# Designing a nanobody against Cmr5

The target is the bacterial CRISPR type III-B/RAMP module-associated protein Cmr5.

Target sequence: MNTTAQKSSTSHPRPTLEQLRAQDAWRRAEVVKNESGQKYDKYVDAAKALPALIMNSGLMQVLAFCQEKGQKESGWHYGRVAADLRDWLQQRFPQRFPSAEFEPFMNQLMQASPQDFQAITAEAFAWLRWLRQMASARQGRD

Starting nanobody, numbered sequentially along the chain: QVQLVESGGGLVQAGGSLRLSCAASGSISDAILMGWYRQAPGKQRELVAAILSDGIIFYADSVKGRFTLSRDNAKNTVYLQMNSLKPEDTAVYYCNVESDTDYWGQGTQVTVSS

Here is the predicted structure of the unmutated complex.
Amino acid sequence: MNTTAQKSSTSHPRPTLEQLRAQDAWRRAEVVKNESGQKYDKYVDAAKALPALIMNSGLMQVLAFCQEKGQKESGWHYGRVAADLRDWLQQRFPQRFPSAEFEPFMNQLMQASPQDFQAITAEAFAWLRWLRQMASARQGRD
Amino acid sequence: QVQLVESGGGLVQAGGSLRLSCAASGSISDAILMGWYRQAPGKQRELVAAILSDGIIFYADSVKGRFTLSRDNAKNTVYLQMNSLKPEDTAVYYCNVESDTDYWGQGTQVTVSS
Repeated sequence: MNTTAQKSSTSHPRPTLEQLRAQDAWRRAEVVKNESGQKYDKYVDAAKALPALIMNSGLMQVLAFCQEKGQKESGWHYGRVAADLRDWLQQRFPQRFPSAEFEPFMNQLMQASPQDFQAITAEAFAWLRWLRQMASARQGRD
Repeated sequence: QVQLVESGGGLVQAGGSLRLSCAASGSISDAILMGWYRQAPGKQRELVAAILSDGIIFYADSVKGRFTLSRDNAKNTVYLQMNSLKPEDTAVYYCNVESDTDYWGQGTQVTVSS
């Protein structure tokens, strides 16, 4: 089915934002599980920790913490979760974030108005809630 | 069941030091994080420092370089060494273990006088 046929006769509704968050989280957790083998449990641990850290210390400090710790193998899971989060936020706010790479992403966050920063942070929480659940679901199956 | 017992709080002059202890009874092997929160009167509780499940430690920016979190696995105890204390550090400090069930200590008062 091509895009034209979908416009003229498709009866299926487009996914809600909640559905898009869940689908993305499920897909990224699958990729990480397949790539990381025995280290996957650490990715799940990082996904569980980030909401509490962001709530109490703010999105920018936590992204910086994850980047710093992710420079070493012992902290790769923080680097990977933060990279996945930046990728999602870039997809959700493409006008704000032309790149999901750490430095340009952080530069855009530093320039965001308080209202935009709050919206970006709320989106991070909404996505991480799904990532935490979806990543854990793949862990508990085995 | 996990029980957390804090100790080491008190009154100290600005620039001084205190060491908080939190002893856990029971297993904390499934903890996502363990550490310290603080709450000053009329303010929201904030995370001060936490040791994560992989042993990596997170510090709030307001305490970096002044506070050191450490753990003694043999005693099942975490310590918060607080140096160069400021009046702004005055708060009740709570030990926390976050897992499937959150566990909190009773709190220990830290008062920093100028």

Every structure and effect here is a computed prediction, and none comes from a binding measurement.

## CDR2 positions 56 to 58

Does F58->Q cost us anything in binding to the target?

Prediction: Yes, a great deal of binding is lost. The binder's F58, in CDR2, rests against target residues L53, S57 and F65. With glutamine, the model finds no reliable way to dock the nanobody. A polar amide is probably a poor substitute for an aromatic ring on this largely nonpolar patch. The starting sequence remains the working design.

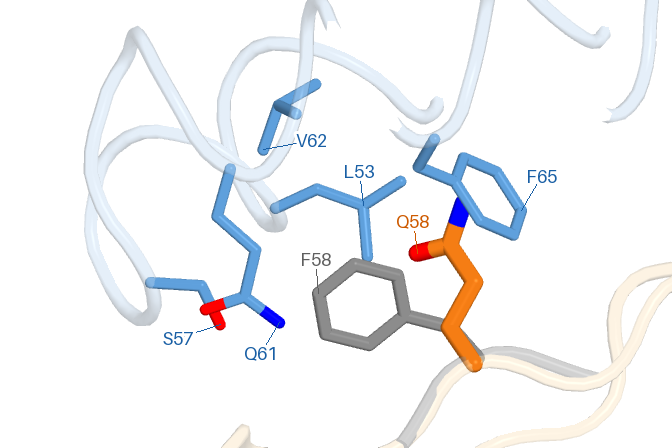
F58->Q is laid onto the earlier pose near target L53, S57, Q61, V62 and F65, with the old side chain gray, the new one orange and target residues blue. Dashes in these pictures mark polar contacts in a single prediction; the text follows the consensus of the predictions, so the two can differ.

Does binding survive I57->A intact?

Prediction: No, it weakens. The binder's I57 only grazes target F65 and K69, yet the alanine variant has no dependable pose. Such light contacts hardly explain the loss, so the side chain may help shape CDR2. I57 stays.

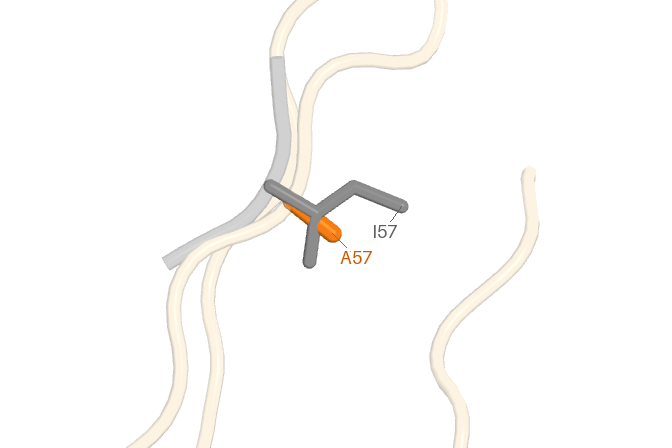
I57->A is laid onto the earlier pose, with no target residue close enough to draw.

We need a binder at least as good as the working design. Does the I56->E variant clear that bar?

Prediction: Yes, and surpasses it. The binder's I56 lies against target F65, K69 and Y78. Glutamate gives up F65, keeps the other two contacts and forms a salt bridge with K69. Pairing with the lysine's charge appears to be worth more than the lost nonpolar contact. E56 enters the working design.

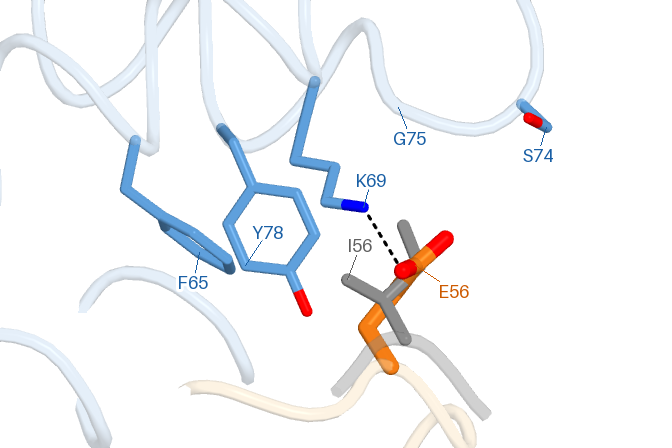
I56->E is shown with target F65, K69, S74, G75 and Y78.

Is binding to the target lower or higher after F58->M?

Prediction: Much lower. In the working design, F58 sits against target L53, S57, V62 and F65, while the methionine variant cannot be placed with confidence. Methionine is hydrophobic but slim and flexible, which suggests that the patch needs more than a greasy side chain. F58 stays.

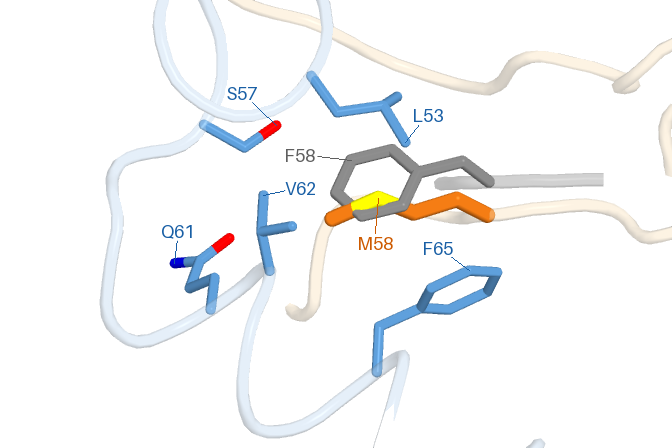
F58->M is shown with target L53, S57, Q61, V62 and F65.

Does E56->G cost us anything in binding?

Prediction: Yes, the loss is large. Glycine has no side chain to pair with target K69 or lean on Y78, and the docking becomes uncertain. Its extra backbone freedom may also loosen CDR2. The working design keeps E56.

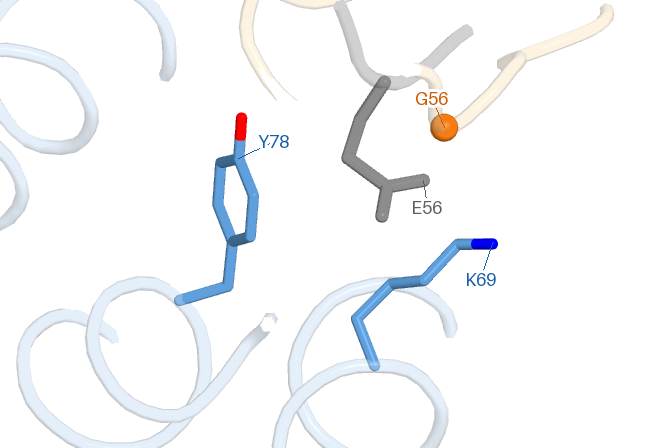
E56->G is shown with target K69 and Y78.

## CDR1 and CDR2 positions 53 and 54

Does binding survive L33->P intact?

Prediction: No, it weakens sharply. The binder's L33, in CDR1, makes only glancing contact with target A52, but proline leaves the complex without a trustworthy pose. Proline restricts the backbone and lacks an amide hydrogen, so a distorted loop is a likelier cause than the lost contact. L33 stays.

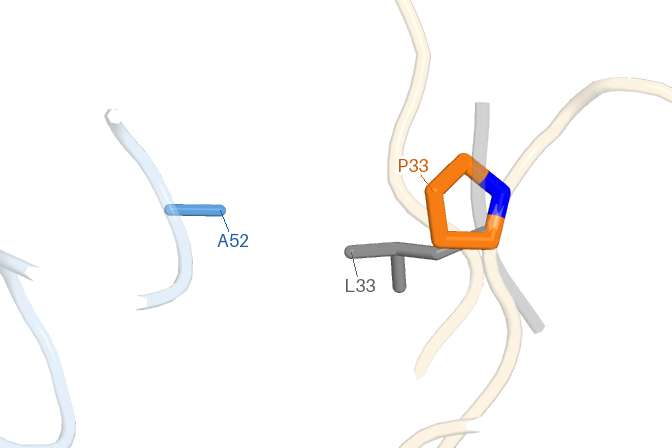
L33->P is shown with target A52.

Does the S53->R variant at least match the working design?

Prediction: Yes, and it does better. The binder's S53, in CDR2, hydrogen-bonds to target D45. Arginine lies against that aspartate and forms a salt bridge with it, and the added contact and opposite charge plausibly account for the gain. The working design now carries R53 and E56.

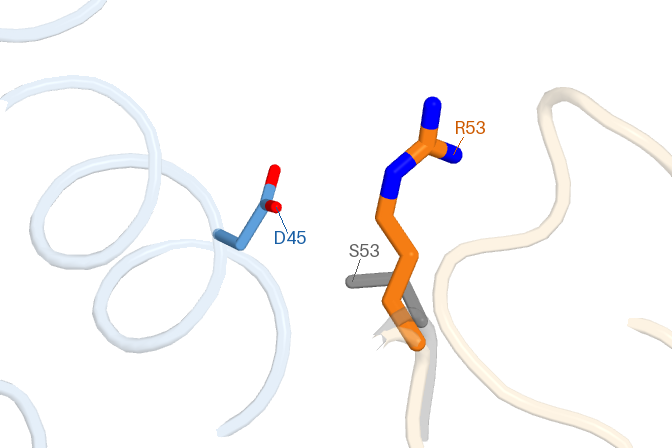
S53->R is shown with target D45.

Is binding lower or higher after D54->N?

Prediction: Far lower. The binder's D54 hydrogen-bonds to target H77 and Y78 and also rests against Y78. Asparagine is almost the same size, yet yields no convincing pose. It removes the charge and swaps an acceptor oxygen for a donor group, so these bonds seem to depend on the carboxylate. D54 stays.

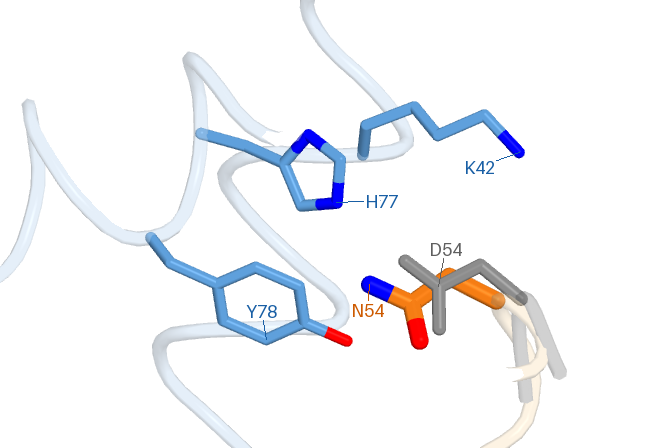
D54->N is laid onto the earlier pose near target K42, H77 and Y78.

## The CDR2 stretch facing target F65

Does F58->R cost us anything in binding?

Prediction: Yes, binding falls steeply. The ring that meets target L53, S57, V62 and F65 gives way to a long, charged side chain, and no reliable complex emerges. Burying a positive charge among mostly nonpolar residues is probably costly. F58 stays.

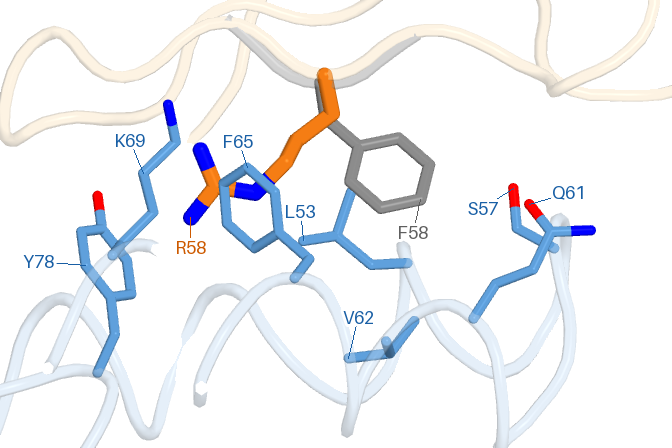
F58->R is laid onto the earlier pose near target L53, S57, Q61, V62, F65, K69 and Y78.

Does binding survive I57->Y intact?

Prediction: No, it weakens. The binder's I57 just brushes target F65, and tyrosine brushes both F65 and K69. Elsewhere, binder L52 gains contact with target L53. These additions do not explain a decline; the bulky ring may suit the local structure of CDR2 less well. The change is dropped.

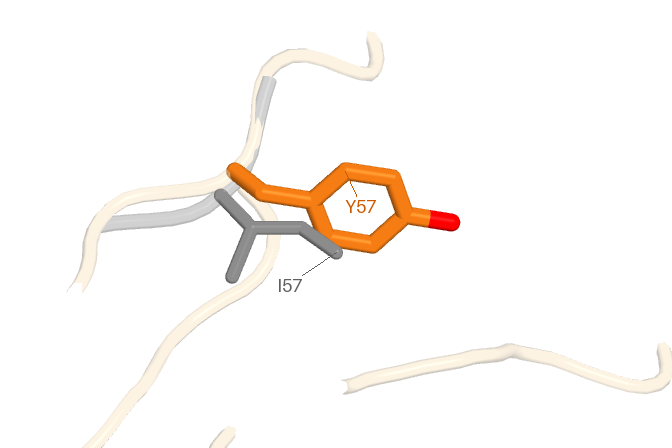
I57->Y is shown, with no target residue close enough to draw.

We need to hold on to the working design's binding. Does the F58->L variant manage that?

Prediction: No, it falls far short. Phenylalanine spans target L53, S57, V62 and F65, whereas the leucine variant has no well-defined pose. Leucine is nonpolar too, but it is smaller and lacks a flat face, so it probably cannot cover the same surface. F58 stays.

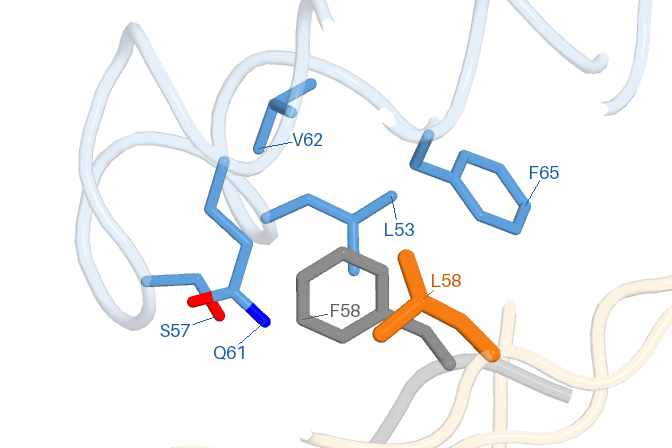
F58->L is shown with target L53, S57, Q61, V62 and F65.

Is binding lower or higher after F58->I?

Prediction: Much lower. With isoleucine in place of the ring that meets target L53, S57, V62 and F65, the nanobody again cannot be docked reliably. Methionine, leucine and isoleucine all fare badly, which points to size and aromatic shape as the requirement. The working design keeps F58.

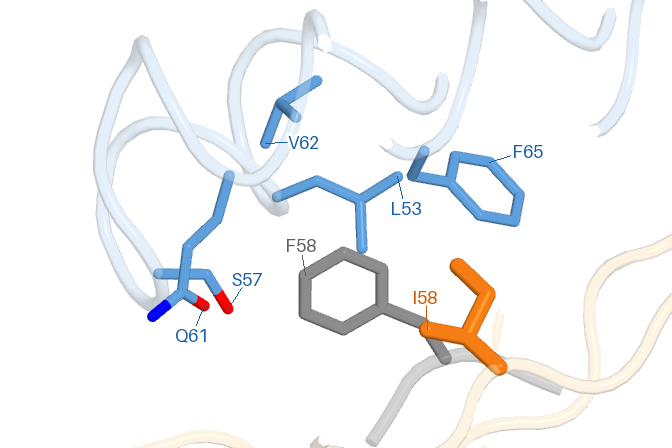
F58->I is shown with target L53, S57, Q61, V62 and F65.

Does E56->I cost us anything in binding?

Prediction: Yes, binding is lost. Restoring the original isoleucine, now with R53 present, recovers contact with target F65 and keeps K69 and Y78, but removes the salt bridge to K69. Framework residue D61 of the binder also gains a backbone hydrogen bond with target Q61. Neither addition appears to make up for the charge pair, so E56 stays.

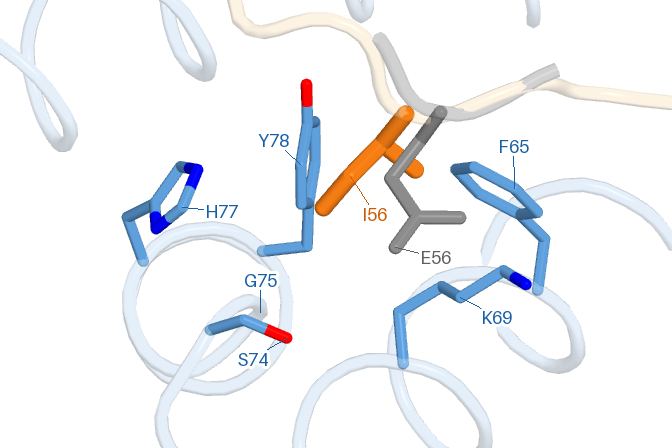
E56->I is shown with target F65, K69, S74, G75, H77 and Y78.

## Positions 33 and 57 at the margins of the interface

Does binding survive L33->Y intact?

Prediction: Yes, it is essentially unchanged. The binder's L33 lightly touches target A52 and L53, and tyrosine presses more fully against both. The position evidently has room for a ring, though the closer contact brings no clear benefit. The working design keeps L33.

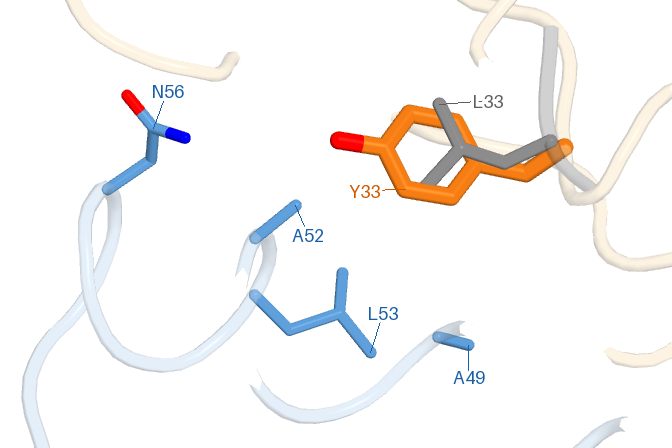
L33->Y is shown with target A49, A52, L53 and N56.

Is the I57->V variant at least as good as the working design?

Prediction: Yes, and it surpasses it by a wide margin. Valine, like isoleucine, only skims target F65, and the differences appear elsewhere. Binder L33 settles against target A49 and L53, binder F58 gains target Q61, and binder L52 loses target F65.

The effect therefore seems indirect. Valine keeps isoleucine's branch next to the backbone, which alanine and tyrosine both lack, and being one carbon smaller may let the nanobody seat better. V57 joins the working design.

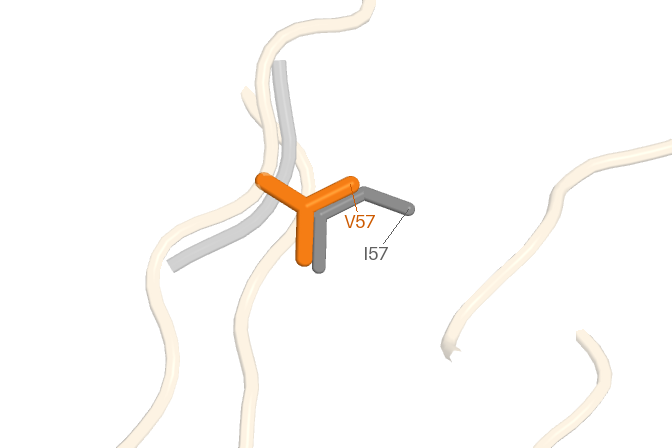
I57->V is shown, with no target residue close enough to draw.

## What Cmr5 wants from a binder

The best design combines S53->R, I56->E and I57->V. It is predicted to bind far better than the starting nanobody, with a confidently modelled interface.

Final sequence: QVQLVESGGGLVQAGGSLRLSCAASGSISDAILMGWYRQAPGKQRELVAAILRDGEVFYADSVKGRFTLSRDNAKNTVYLQMNSLKPEDTAVYYCNVESDTDYWGQGTQVTVSS

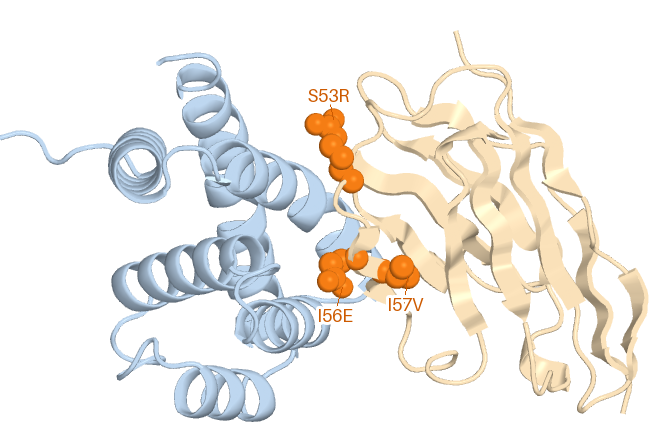
The whole final complex is shown with the target pale blue, the binder pale orange and the side chains that differ from the start as orange spheres.

The predictions favor a binder whose CDR2 meets this helical surface with an aromatic anchor and well-placed charges. The anchor is phenylalanine at position 58, against target L53, S57, Q61, V62 and F65. The favored charges are arginine at 53 for target D45, aspartate at 54 for target H77 and Y78, and glutamate at 56 for target K69. Position 57 does best with valine, small and branched, although it has little direct contact.

Around this core, binder I32 meets target K48 and A49, and binder L52 meets target Y78. Framework residues Y37 and L47 lie against target N56, with Y37 adding a hydrogen bond. These four positions are not varied, so their preferences are unknown. In CDR1, position 33 accepts leucine or tyrosine.

The predictions argue against aliphatic, polar or positively charged replacements for F58, against removing the negative charge at 54 or 56, against alanine or tyrosine at 57, and against proline at 33.